User: The target is the RNA chaperone Hfq from a Deltaproteobacteria bacterium.

Target sequence: MERAKINVQDQVLNVSRKERVLVEIQLMGGEKIRGHIQSFDEYCIWLKQEDGKETMVYKHALISLTPQTPILLSKKELSKEGQ

Starting minibinder: GEIFKTTITVKGYRADIYEDDREGNPPYVAFVSKPGEPNALVILIFDPRVSTTEKAIALVEEILRNR

Modelled complex:
Amino acid sequence: MERAKINVQDQVLNVSRKERVLVEIQLMGGEKIRGHIQSFDEYCIWLKQEDGKETMVYKHALISLTPQTPILLSKKELSKEGQ
Amino acid sequence: GEIFKTTITVKGYRADIYEDDREGNPPYVAFVSKPGEPNALVILIFDPRVSTTEKAIALVEEILRNR
Repeated sequence: MERAKINVQDQVLNVSRKERVLVEIQLMGGEKIRGHIQSFDEYCIWLKQEDGKETMVYKHALISLTPQTPILLSKKELSKEGQ
Repeated sequence: GEIFKTTITVKGYRADIYEDDREGNPPYVAFVSKPGEPNALVILIFDPRVSTTEKAIALVEEILRNR
């Protein structure tokens, strides 16, 4: 039985939330929303936009999510892959 | 886990594209860097219509050209 590896999606979302990184999401309709991740679970991401609007988005409705600044991922995972 | 697929260069960014074949994960992720930058920009691709590496490359290029 293989041991479960750290989920990169969860790592990116969690680091982005904790460090209050501005993220941009693109929705299936093409709309782009920028905000800060307030919380997330397996199915949803809760964003707070800079104008104060709060939006809960289903992951099924996303094309992409991009932190707008570099984030620090686990050093163990980075060094394991050899760059 | 993540499976390395390819490396591309767009507007001076290096993007290393990985496929994630685990259920419930995004199909692709790109780790994006520039020379001298210790941290990575990351692009999570959620869209299930991005089902090939060629489509993932196209989306990553679009995102980086618009930065």

All structures and effects here are predicted, and none comes from measurement.

True or false: in the first trial, L41F with L59E is predicted to cost the binder some of its binding.

Expert: True, much of the predicted binding is lost, so the starting design remains the running best. The binder's strand residue Leu41 rests against target Thr69 and Pro70, whereas phenylalanine meets Thr66 instead. On the binder's helix, Leu59 covers target Ile63, which glutamate only grazes. A charge probably suits that hydrophobic spot poorly, though either change could be responsible.

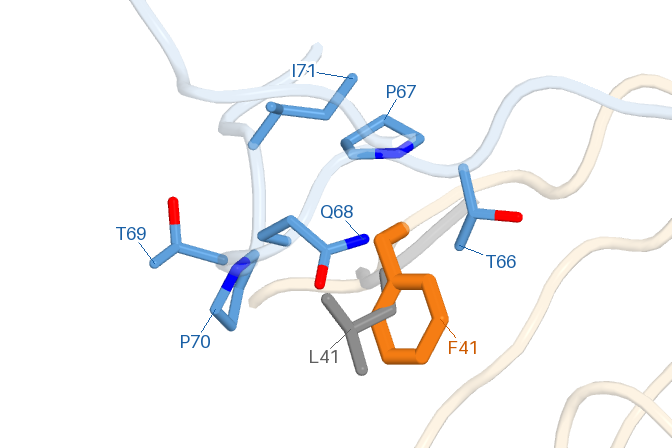
L41F beside target Thr66, Thr69 and Pro70, with the old side chain gray, the new one orange and target residues blue. Dashes in these pictures mark polar contacts in a single prediction; the text goes by what most predictions agree on, which may be fewer bonds.

User: Is F46Q with D47I expected to enhance or reduce affinity?

Expert: It is expected to do neither, and the running best stays. The binder's loop residue Phe46 contacts target Gln9, Lys59, Leu62, Ser64 and Leu65. Glutamine keeps the Leu62 contact and hydrogen-bonds to the backbones of Lys59 and Leu62. Replacing binder Asp47 gives up target Met28 and Ile63. The binder also shifts and makes new contacts through its N-terminus, which may offset the losses.

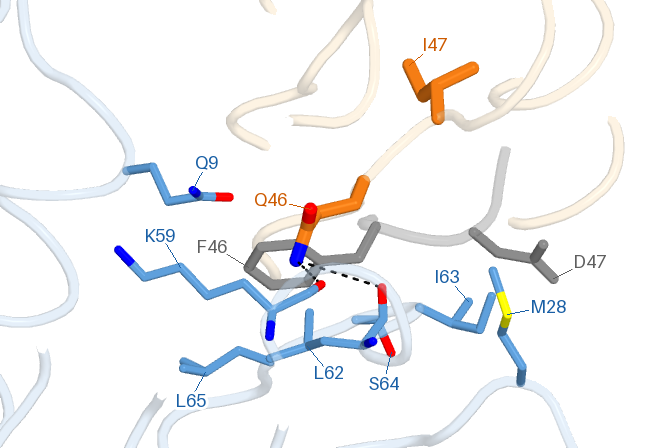
F46Q and D47I near target Met28, Lys59, Leu62 and Ile63.

User: Tell me what D16T with F46I does to predicted affinity.

Expert: It lowers it, so neither change is kept. Binder position 16 has no stable target contact either way. At 46, isoleucine retains the backbone hydrogen bond to target Ile63, but its packing shrinks to Leu62 alone. Losing the ring's broad surface is the likelier cause.

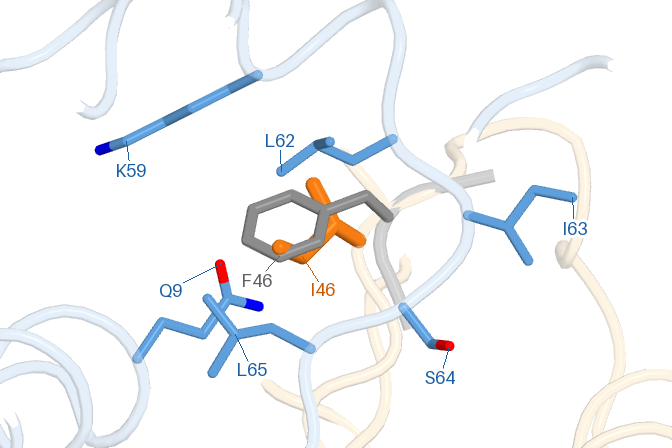
F46I with target Gln9, Lys59, Leu62 and Ile63.

User: Summarise the predicted binding consequence of A40Y with V42P.

Expert: Predicted binding is enhanced, and this becomes the running best. In a binder loop, Tyr40 keeps alanine's backbone hydrogen bond to target Ile71 and also reaches Leu73. On the adjoining strand, Pro42 retains valine's contacts with target Val12 and Ile71 and adds Pro67. Both cover more hydrophobic surface, so either or both may help.

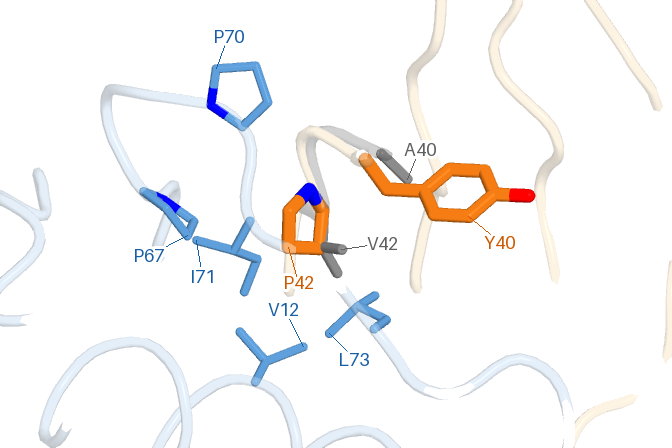
A40Y and V42P among target Val12, Pro67, Ile71 and Leu73.

User: True or false: P26S with I45L would weaken modelled binding.

Expert: True, modelled binding weakens, and the pair is dropped. The binder's loop residue Pro26 leans on target Gln9, a contact serine loses, perhaps while also loosening the loop. Binder strand position 45 only brushes the target with either side chain, so the contacts say little about its share.

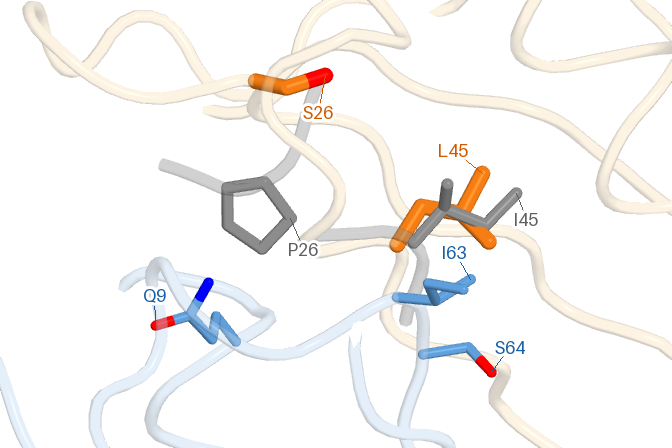
P26S and I45L with target Gln9, Ile63 and Ser64.

User: Is Y40W with F46E expected to be affinity-enhancing or affinity-reducing?

Expert: It is expected to be strongly reducing, so the running best stands. At binder position 40, tryptophan trades target Leu73 for Lys75. Binder Glu46 hydrogen-bonds to target Gln9 and still touches Leu62, but loses the ring's contacts with Lys59 and Ser64. One new polar bond apparently cannot repay the packing lost at these positions.

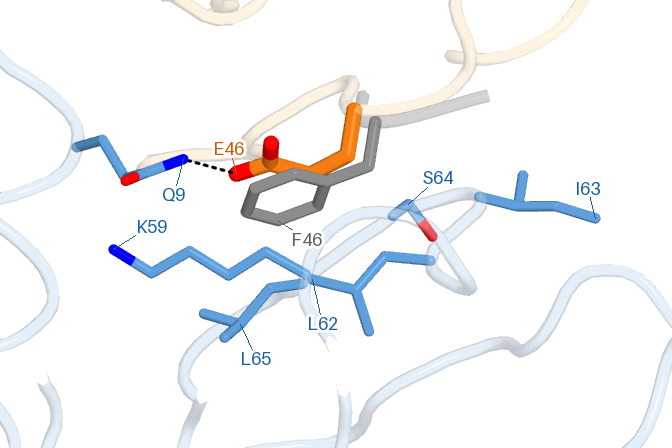
F46E beside target Gln9, Lys59, Leu62 and Ser64.

User: Tell me what N25Q with F31Y does to computed affinity.

Expert: It raises it, and both changes join the running best. On the binder's third strand, Tyr31 keeps phenylalanine's contacts with target Val8 and Leu73 and extends to Leu78. Binder loop position 25 still only skims target Asn7 and Gln9, but binder Gly24 gains a backbone hydrogen bond to Gln9. The longer aromatic side chain or the better-placed loop could explain the gain, although other contacts also come and go.

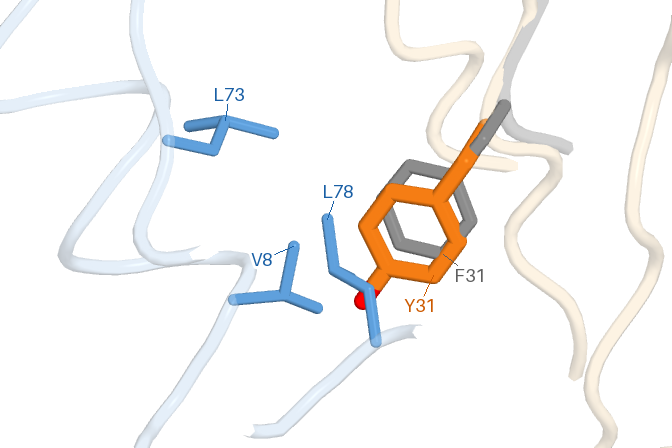
F31Y with target Val8, Leu73 and Leu78.

User: Summarise what L44I with K55Q means for predicted binding.

Expert: Predicted binding is reduced, and neither change carries forward. The binder's strand residue Leu44 nestles against target Gln9, Val12 and Leu65. Isoleucine preserves the backbone bond to Leu65, but its side chain reaches only Val12. Binder helix position 55 makes no lasting contact before or after, which suggests that leucine's shape matters here, beyond its hydrophobicity.

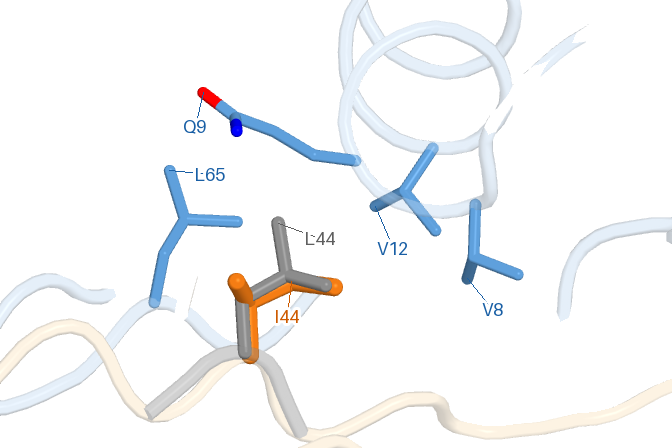
L44I among target Val8, Gln9, Val12 and Leu65.

User: True or false: F4D with F46W is predicted to cost some binding.

Expert: True, and the predicted loss is large, so the running best is unchanged. Binder Trp46 keeps phenylalanine's partners and adds target Ile45, Ser64 and Leu65, while Asp4 loses only Phe4's faint touch on target Gly82. These contacts do not explain the result. Tryptophan may crowd the site, or aspartate may destabilise the binder's first strand.

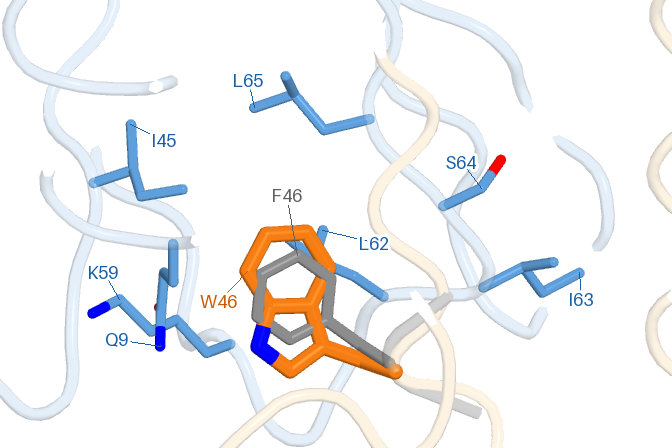
F46W with target Gln9, Ile45, Lys59, Leu62 and Leu65.

User: Are Y40E, F46A and R67Q together expected to enhance or reduce affinity?

Expert: They are expected to reduce it greatly, and all are discarded. Binder Glu40 touches target Pro70 but loses tyrosine's hold on Leu73 and Leu78 and the backbone bond to Ile71. Binder Ala46 retains only its backbone bond to target Ile63, and the terminal Gln67 loses a marginal contact with target Gln68. The binder also shifts, plausibly because two aromatic anchors vanish at once.

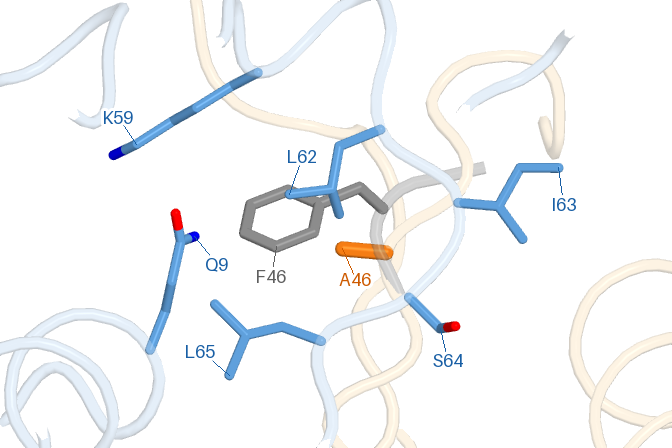
F46A near target Gln9, Lys59, Leu62 and Ile63.

User: Tell me what D20N, S33R and N66Q do to predicted affinity.

Expert: They raise it, and all three enter the running best. On the binder's helix, Gln66 hydrogen-bonds to target Lys32, where Asn66 has no stable contact. Glutamine's extra methylene probably supplies the reach. Binder strand positions 20 and 33 have no steady partners on the target before or after, though they could contribute indirectly.

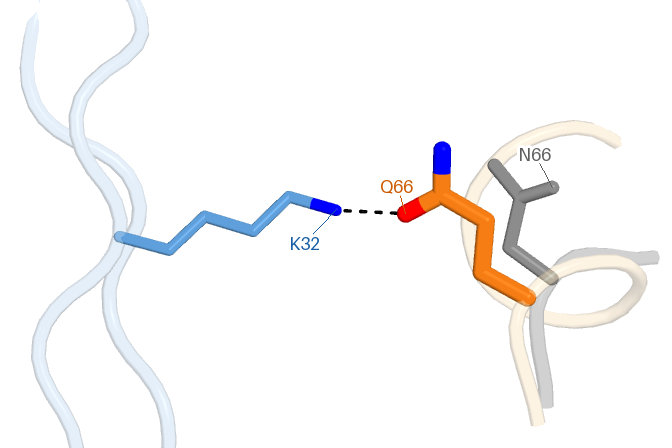
N66Q beside target Lys32.

User: Summarise the modelled binding consequence of Y31L with L44F.

Expert: Modelled binding is sharply reduced, so the running best holds. Binder Leu31 keeps target Leu78 but loses tyrosine's contacts with Val8 and Leu73. Binder Phe44 meets the same target residues as leucine, namely Val8, Gln9, Val12 and Leu65, yet binder Gly24 loses its bond to Gln9. Too little surface at 31 and too much bulk at 44 are both plausible causes.

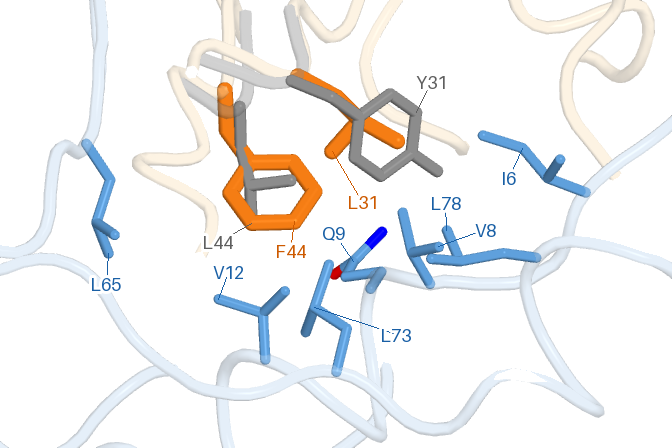
Y31L and L44F among target Val8, Val12, Leu65, Leu73 and Leu78.

User: True or false: combining Q25Y, Y40L and F46K would cost predicted binding.

Expert: True, predicted binding falls steeply, and none is kept. Binder Tyr25 touches target Asn7 as glutamine does. Binder Leu40 keeps its backbone bond but no longer covers target Leu73 and Leu78. Binder Lys46 retains phenylalanine's partners and hydrogen-bonds to target Gln9, but brings a positive charge near target Lys59. That charge and the lost packing at 40 may both hurt.

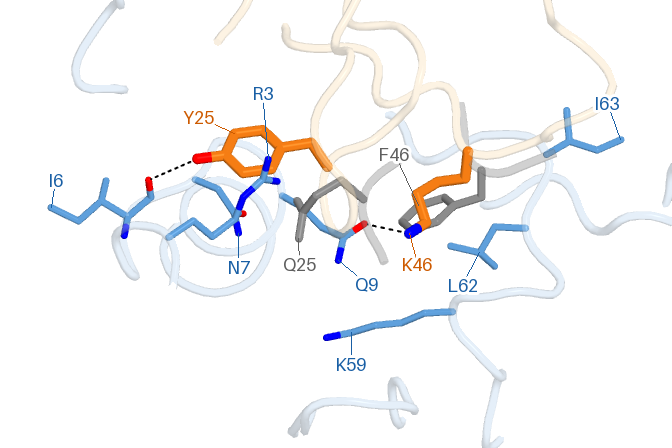
Q25Y and F46K with target Asn7, Gln9, Lys59 and Leu62.

User: Is N39S with L59E expected to be affinity-enhancing or affinity-reducing?

Expert: It is expected to be reducing, so the running best stays. The binder's loop residue Asn39 lies along target Pro70, Ile71 and Leu72, while the shorter serine reaches only Pro70. Binder Glu59 again gives up leucine's close contact with target Ile63. Both trials containing L59E fit a preference for a nonpolar residue there, though neither isolates it.

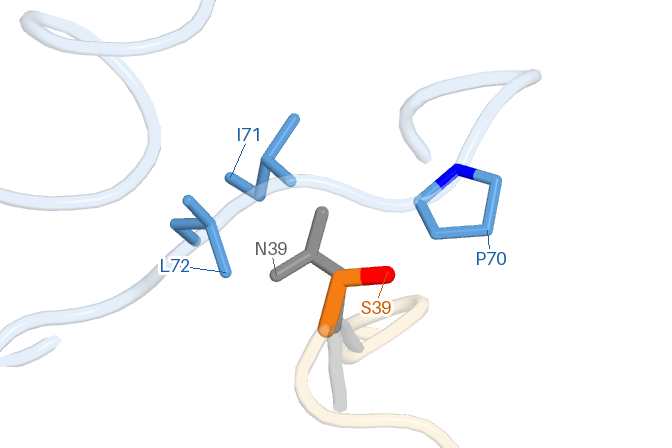
N39S beside target Pro70, Ile71 and Leu72.

User: Tell me what Y31F with L44F does to computed affinity.

Expert: It lowers it greatly, and the pair is set aside. Binder Phe31 preserves tyrosine's contacts with target Val8, Leu73 and Leu78. Binder Phe44 keeps its backbone bond to target Leu65 but stops packing against it, and the binder loop at 24 and 25 loses target Gln9 and Asn7. With so mild a change at 31, suspicion falls on the bulkier ring at 44, although the missing hydroxyl could matter too.

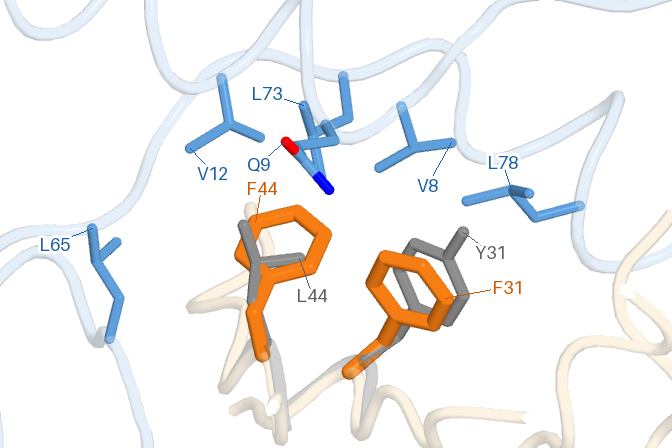
Y31F and L44F with target Val8, Gln9, Leu65, Leu73 and Leu78.

User: Summarise the predicted binding consequence of F46Y with R67L.

Expert: Predicted binding is essentially unaltered, so the running best is retained. Binder Tyr46 keeps the ring's contacts with target Gln9, Lys59 and Leu62 and adds a hydrogen bond to Gln9. Binder Leu67 loses arginine's hydrogen bond to the backbone of target Gln68. The effects may cancel, or both may be small.

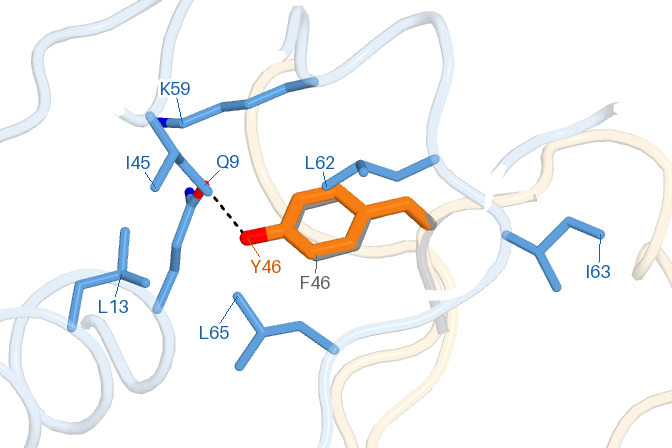
F46Y among target Gln9, Lys59, Leu62 and Ile63.

User: Which design is best overall?

Expert: It is the one carrying A40Y, V42P, N25Q, F31Y, D20N, S33R and N66Q. Its predicted binding is far better than the starting design's, and its interface is modelled with confidence.

Final sequence: GEIFKTTITVKGYRADIYENDREGQPPYVAYVRKPGEPNYLPILIFDPRVSTTEKAIALVEEILRQR

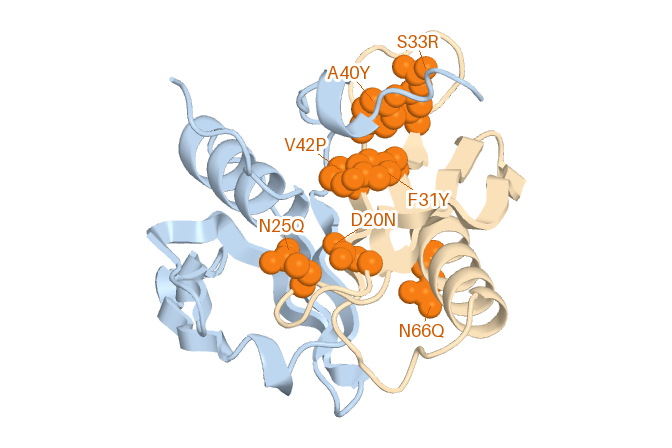
The whole final complex, with the target pale blue, the binder pale orange and side chains that differ from the start as orange spheres.

User: What does this target want from a binder?

Expert: The predictions favor a binder strand and flanking loops that form backbone hydrogen bonds with target Ile63, Leu65 and Ile71, surrounded by well-fitted nonpolar side chains. On the binder, that means leucine at 44, proline at 42 and tyrosines at 31 and 40 covering target Leu73 and Leu78. Binder position 46 suits phenylalanine or tyrosine, with glutamine holding level only alongside D47I in a shifted pose. Around the rim, the favored binder keeps Pro26, Asn39 and Leu59, and has Gln66 reaching target Lys32.

The predictions disfavor isoleucine or phenylalanine at 44, glutamate at 59, removing the rings at 31 or 40, and charged, aliphatic or oversized residues at 46. Every trial combines changes, so these preferences are inferences, but together they suggest that fitting the target's hydrophobic surface matters more than simply adding bulk or hydrogen bonds.